The target is a SnoaL-like domain-containing protein from Actinomycetes. Its binding site combines arginine-rich helices, several strands and a loop rich in glycine, alanine and proline.

Target sequence: MTDAVTDAPTQQTAEAEVTAVVVAMYRALGDRAAFDAHLHPEITIWESDADALLHGLTALDELRDVRRERGADGPAPTSVGPEEIRADVWGDVAVVRYLLRATFPAPTADERFRVTDVLRREQTWRIVHHHAEKLA

Starting design, a 91-residue minibinder: NSSGFSVDYFSDEEQKIFARFQREHEALKEKFEREYAAAKKKGDKKKMEEVRAKYEKEVAELNAKNAKEWEEFRKKNPELSGAGRKARKRQ

The predicted pose of the binder on its target:
């Protein structure tokens, strides 16, 4: 008799998997290839500073190019990461919601964003939709 | 003042520097979590407080060091910032 792995992931295990994707993605922030490995090539994105829905990684790269040419006027963040992560999983689809916090050197206040990520599992979990809204 | 991910405004070289900062922060957080969990398992509330205070101090020191390194890099490499738009042609 061949032993098979029959311990399918529980709901809590699946939620932990998609949470780990979001955490790993922001751990890689600043390394574009590593960050984008978590994004589906056909991702759609509502960014807090863009009026139109972005379609695909090409559109995201165009926005990144515009941002890079504009440049930053203020200090760089000292860290960026998700907090208060809540995940729901339904088969091969997940929704992950979190606060994204960027910290800055004093006296610049933290910036926070409400984020909703929709993920799909194909071979791995990848983000297929990202919606970020900056908090006041 | 609305923006998405704040690091997109920086050059590729600057983003690599920030990526190192992120890994340094993660390493420090993992150390804290291990030490804090160990103290909590023993029920040693005084040790838990000491571990947290040490972590907070180390994070502040790391933040200050990284902020200073970033500022010095940007001042010495103005062509890599948005203001230095060296690869861009404009008429």
């Amino acid at each position: 008799m061949t032993d098979a792995v029959t311990d399918a992931p529980t709901q809590q295990t699946a939620e932990a998997e998609v949470t780990a994707v979001v955490v790993a993605m922001y751990r890689a922030l600043g390394d574009r290839a590593a960050f984008d490995a978590h994004l589906h090539p056909e991702i759609t994105i509502w960014e807090s500073d863009a009026d139109a829905l972005l379609h695909g990684l090409t559109a995201l790269d165009e926005l990144r190019d515009v941002r890079r040419e504009r440049g930053a006027d203020g200090p760089a963040p000292t860290s960026v990461g998700p907090e208060e992560i809540r995940a729901d999983v339904w088969g091969d689809v997940a929704v992950v919601r979190y606060l994204l916090r960027a910290t800055f050197p004093a006296p610049t206040a933290d910036e926070r964003f409400r984020v909703t990520d929709v993920l799909r599992r194909e071979q791995t979990w990848r983000i297929v939709h990202h919606h970020a809204e900056k908090l006041a | 003042n609305s923006s998405g991910f704040s690091v997109d405004y920086f050059s590729d070289e600057e983003q690599k520097i920030f990526a190192r900062f992120q890994r340094e922060h993660e390493a420090l957080k993992e150390k804290f979590e291990r030490e804090y969990a160990a103290a909590k398992k023993k029920g040693d509330k005084k040790k838990m407080e000491e571990v947290r205070a040490k972590y907070e101090k180390e994070v502040a020191e790391l933040n200050a060091k990284n902020a200073k390194e970033w500022e010095e890099f940007r001042k010495k490499n103005p062509e890599l910032s948005g203001a230095g738009r060296k690869a861009r042609k404009r008429q």

All structures and outcomes here are computed predictions of the interface, not measurements. Each variant is made from, and compared with, the best design so far, called the incumbent.

What happens when the binder takes D8Q in its opening loop and F18L in helix 1?

Result: The modelled interface deteriorates sharply. In the incumbent, D8 forms salt bridges with target R64 and R67, while F18 rests against target L29, P77, S79 and V80. The variant cannot be placed reliably; losing the charge, the aromatic bulk or both may be responsible.

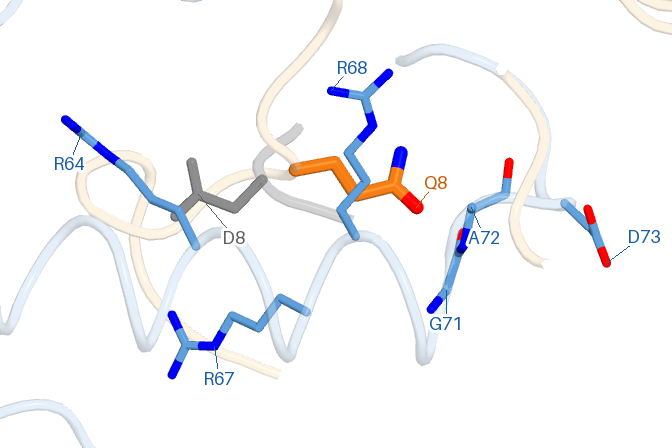
D8Q near target R64, R67 and R68, with the old side chain gray, the new one orange and target residues blue. The close-ups each come from a single predicted structure, whose polar contacts are dashed; the text follows the consensus of the predictions, so the two can differ.

How does the binder fare with D12K in helix 1 and W70V in helix 2?

Result: The modelled interface deteriorates. D12 pairs with target R68, which lysine would probably repel, and W70 covers target A76, which valine may not reach. The variant's position is uncertain, and the two effects cannot be separated.

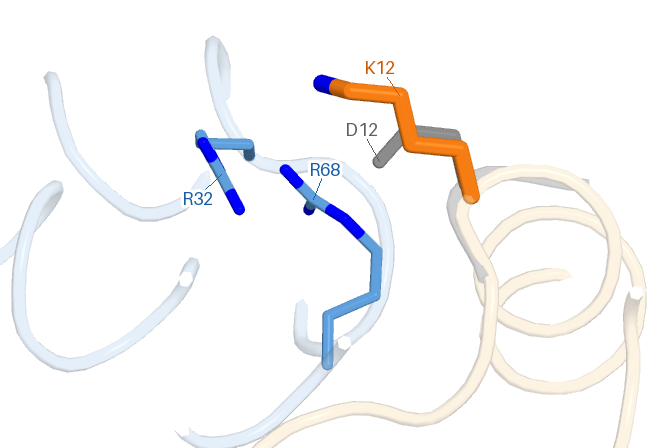
D12K laid onto the incumbent's pose, near target R32 and R68.

What follows from Q22K and E26L, both in helix 1?

Result: A large deterioration of the modelled interface follows. Q22 hydrogen-bonds to the backbone of target Y26 and V80, and E26 forms a salt bridge with target R27. Lysine cannot both donate and accept hydrogen bonds as an amide does, and leucine is uncharged, but the variant has no dependable placement to show which matters.

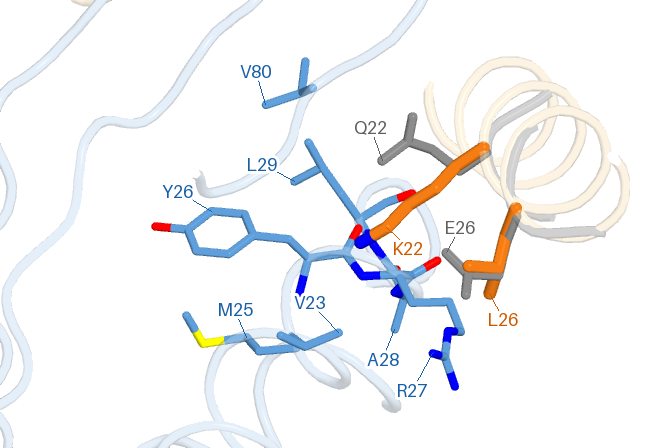
Q22K and E26L laid onto the incumbent's pose, near target Y26, R27 and V80.

What do E71D in helix 2 and R85Q in helix 3 do?

Result: The modelled interface stays about the same. Neither acid at binder position 71 holds a target contact, and position 85 merely trades a glancing approach to target E69 for one to G71.

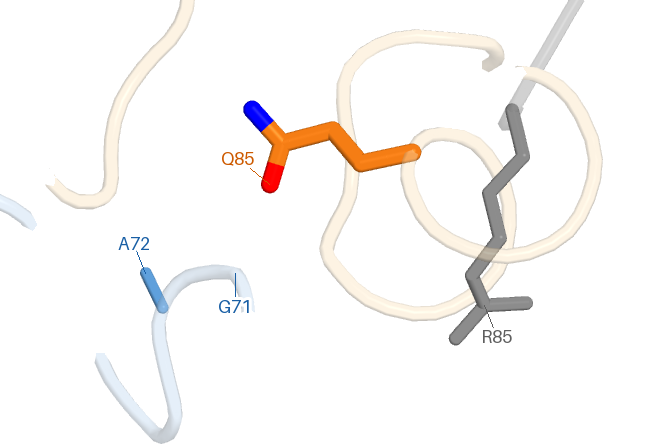
R85Q near target G71 and A72, with the old binder laid onto the new pose.

How does G82V in helix 3 affect the design?

Result: The modelled interface improves greatly, and this variant becomes the incumbent. Glycine only grazes target R70 and G71, whereas valine lies against target A72 and D73 and makes a backbone hydrogen bond to D73. Binder W70 and R74 also gain contacts with this loop, though F10 loses one. A small nonpolar side chain seems to help seat the helix there.

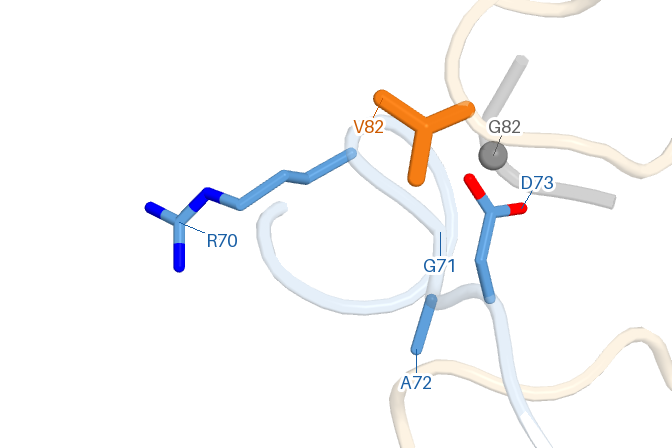
G82V beside target R70 through D73, with the old binder laid onto the new pose.

What if D8Q is paired with E26V?

Result: The modelled interface deteriorates severely. D8's salt bridges to target R32, R64 and R67 disappear, as does E26's to target R27, and both replacements scarcely reach the target. Leaving the arginine cluster without its acid is a plausible cause, although neither change is tested alone.

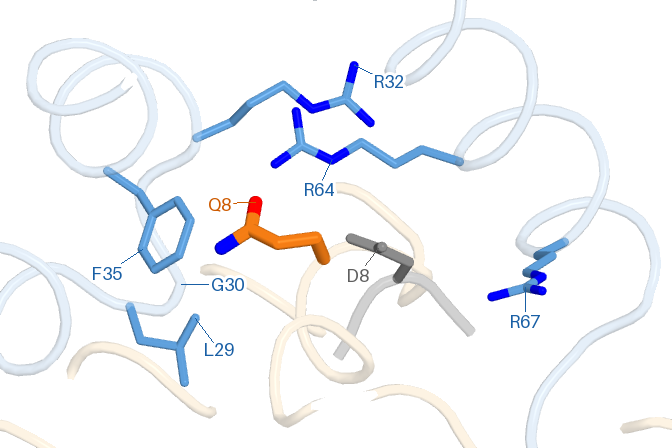
D8Q with target R32, R64 and R67.

And what of N1G at the binder's tip together with E26A?

Result: The modelled interface improves, and both changes are carried forward. Position 1 has no lasting contact either way. A26 still touches target R27 without the salt bridge, so that charge pair appears dispensable, but the contacts do not explain the gain.

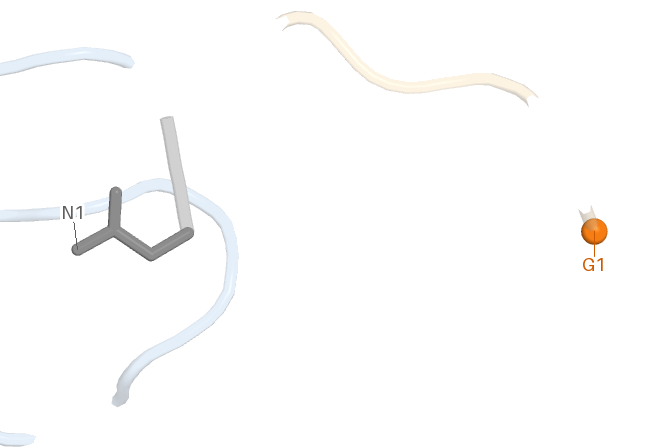
N1G, with the old binder laid onto the new pose and no target residue close enough to draw.

What is the effect of H25F in helix 1?

Result: The modelled interface deteriorates greatly. Both rings lie against target S79, but only histidine hydrogen-bonds to the backbone of target T78. The binder shifts and loses contacts with target R68 and P75, suggesting that the polar ring helps hold it in register.

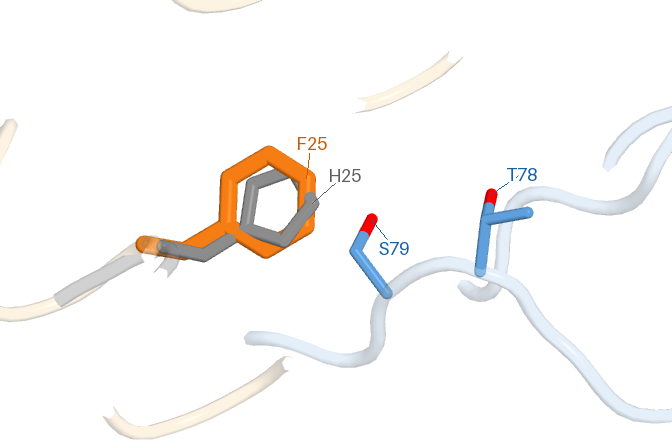
H25F beside target T78 and S79.

How does the design respond to R74Y in helix 2?

Result: The modelled interface improves, making this the incumbent. Arginine's hydrogen bond to the backbone of target A72 and salt bridge with target D73 vanish, and tyrosine holds no contact of its own. The benefit may be indirect: the binder shifts, giving up some contacts but bringing V7 onto target P77 and F10 onto target A72 and P75.

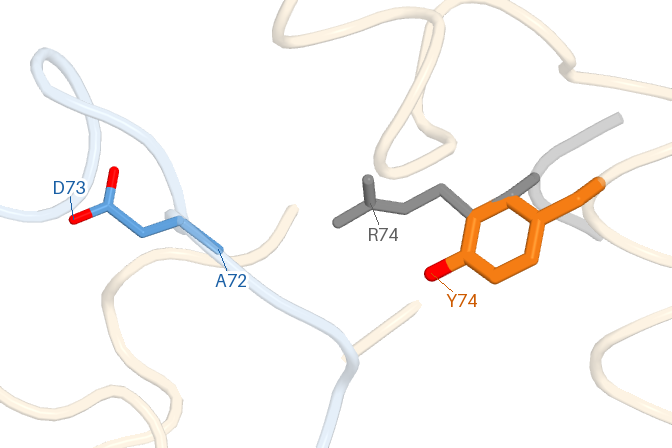
R74Y with target A72 and D73.

What comes of K29L in helix 1?

Result: The modelled interface is essentially unchanged. Lysine's hydrogen bond to the backbone of target P82 gives way to nonpolar contact with target V23 and P82, apparently an even trade. K29 stays.

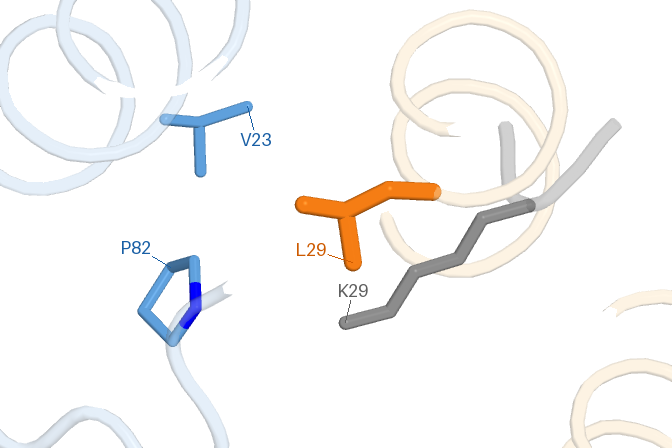
K29L beside target V23 and P82.

What does the charge reversal K86E in helix 3 do?

Result: It leaves the modelled interface much as it is. Neither side chain engages the target consistently, which probably explains the indifference to charge.

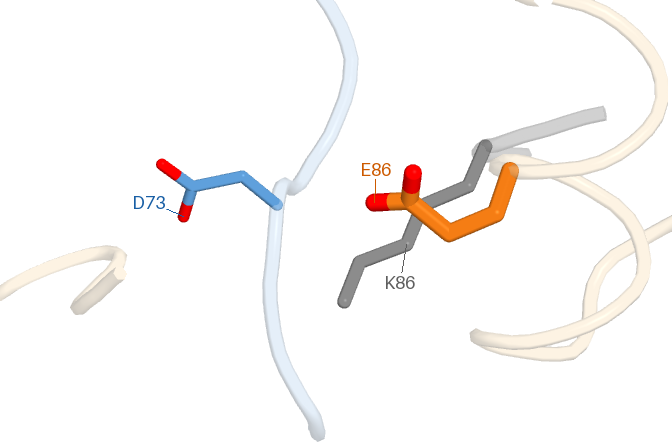
K86E with target D73.

How do Q15M in helix 1 and R85N in helix 3 fare together?

Result: The modelled interface holds level. M15 settles against target G30, which glutamine only skims. R85's hydrogen bond to the backbone of target G74 is replaced by bonds from N85 to the backbone of target R70 and A72. Binder S6 and Y9 lose hydrogen bonds, perhaps offsetting the gains.

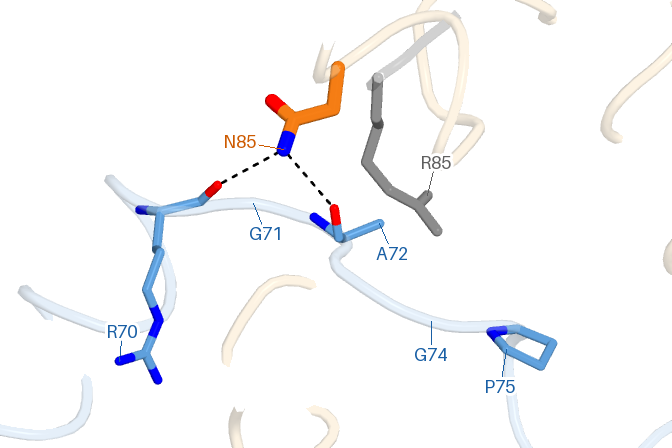
R85N among target R70, G71, A72 and G74.

What happens with K89G near the binder's end?

Result: The modelled interface neither improves nor deteriorates appreciably. Glycine gives up a salt bridge with target D73, suggesting that this pairing contributes little.

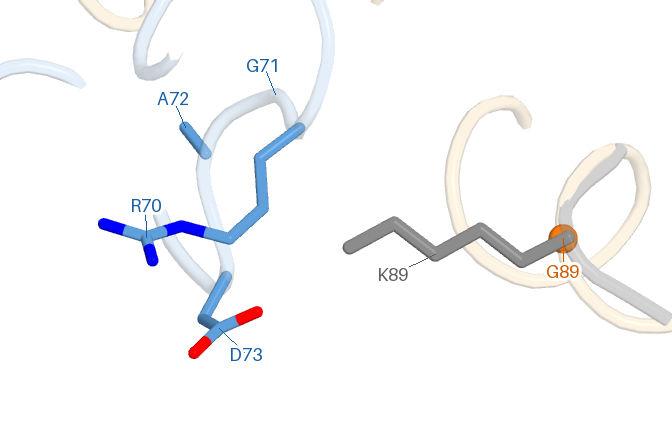
K89G near target R70 through D73.

What does V7W do in the opening loop?

Result: The modelled interface deteriorates. Valine touches target P77, and tryptophan reaches target L29 and A76 as well. The added contacts do not explain the loss, though the bulky ring may be awkward to accommodate.

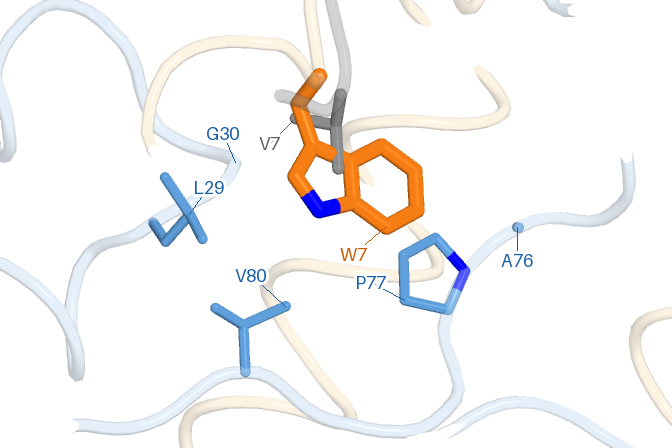
V7W with target L29, A76 and P77.

How about F5W in the same loop?

Result: The modelled interface remains comparable. Phenylalanine lies against target E47, L100 and F113, while tryptophan hydrogen-bonds to target Y26 and meets target F35, L39, L60 and H130. Binder S6 and V7 lose contacts, so the loop seems to exchange one workable arrangement for another.

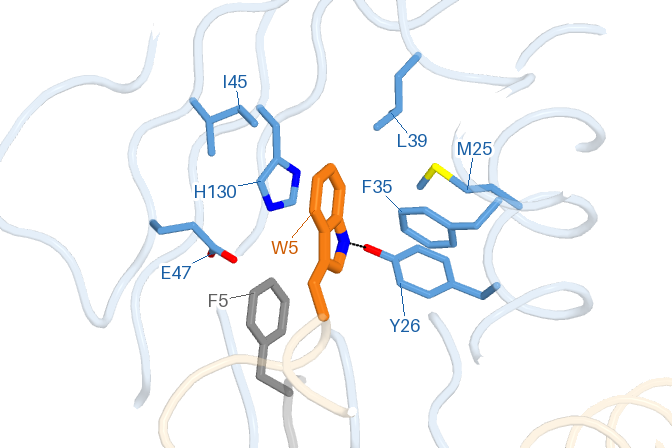
F5W near target Y26, F35, L39 and H130, with the old binder laid onto the new pose.

What follows when G1H accompanies F18W?

Result: The modelled interface deteriorates markedly. H1 gains a backbone hydrogen bond to target S48. W18 keeps phenylalanine's partners, target L29, P77 and V80, and adds T78, S79 and a bond to the L29 backbone. However, the binder shifts and D8 loses its salt bridge with target R64. The larger ring may displace the binder, though its effect is not isolated.

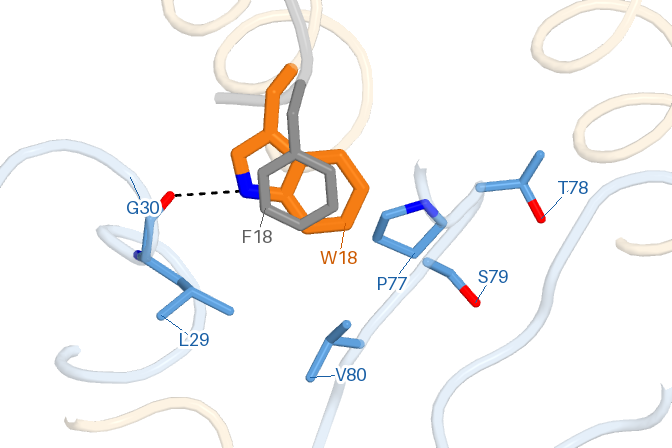
F18W among target L29 and P77 through V80.

What is the outcome of G4L in the opening loop?

Result: There is little difference in the modelled interface. Glycine only brushes the target, whereas leucine reaches target Y26, L100 and H130. Meanwhile binder F5 leaves target F113 and S6 leaves target R67, which may cancel any benefit.

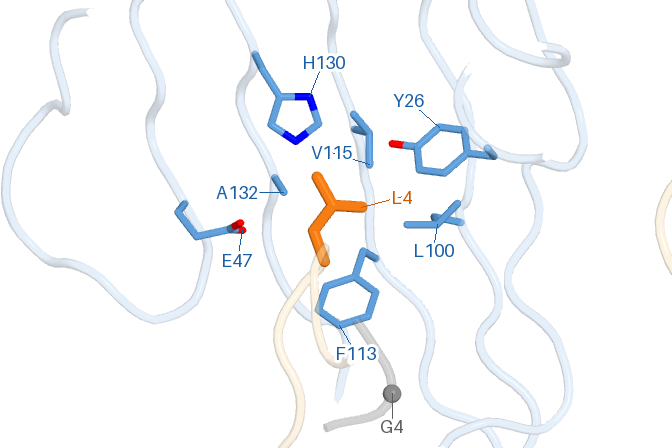
G4L near target Y26, L100 and H130, with the old binder laid onto the new pose.

How does the binder fare with Y9A in the loop and E30K in helix 1?

Result: The modelled interface stays about level. A9 loses tyrosine's hydrogen bond to target D49 and contact with target R67, yet still meets target G71 and A72. Binder position 30 loses only a faint approach to target R27. The tyrosine ring appears dispensable, at least in this pairing.

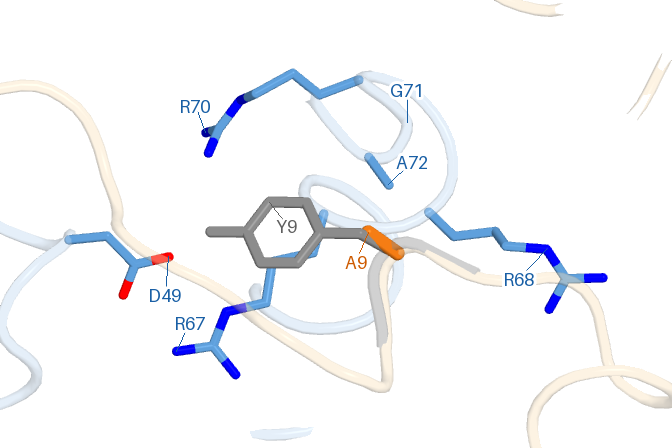
Y9A with target D49, R67, G71 and A72.

The best design overall carries N1G, E26A, R74Y and G82V, and its modelled interface is confidently predicted and greatly improved over the start.

Final sequence: GSSGFSVDYFSDEEQKIFARFQREHAALKEKFEREYAAAKKKGDKKKMEEVRAKYEKEVAELNAKNAKEWEEFYKKNPELSVAGRKARKRQ

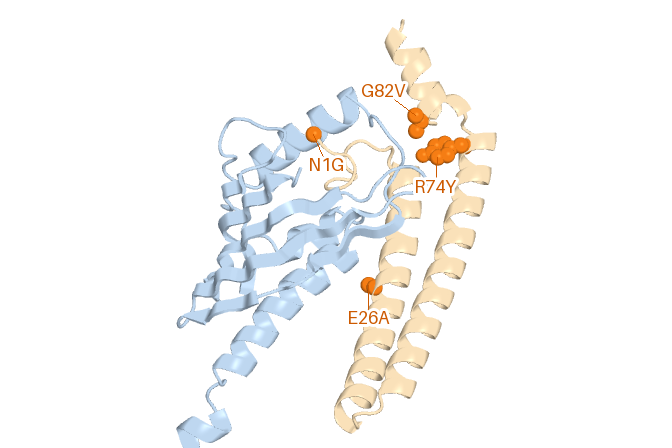
The final complex, with the target pale blue, the binder pale orange and side chains that differ from the start as orange spheres.

The predictions favor a binder that offers acids to the target's arginine cluster: D8 for target R32, R64 and R67, and D12 for target R68. Along helix 1 they favor phenylalanine at 18 against target L29, P77 and V80, glutamine at 22 to bond with the target's backbone, and histidine at 25 beside target T78 and S79. Of these positions only 25 is tested alone; the others, like W70 on target A76, are supported by paired changes. Alanine suffices at binder position 26.

Against the target's loop from A72 to P77, the predictions favor modest nonpolar contact, most clearly from valine at binder position 82. Salt bridges to target D73 appear optional, and tyrosine does better than arginine at binder position 74, probably indirectly. The predictions disfavor tryptophan at 7, phenylalanine at 25, and combinations that remove the acids at 8 or 12, resize F18 or put lysine at 22. A larger side chain that touches more of the target is not, by itself, enough to improve the modelled interface.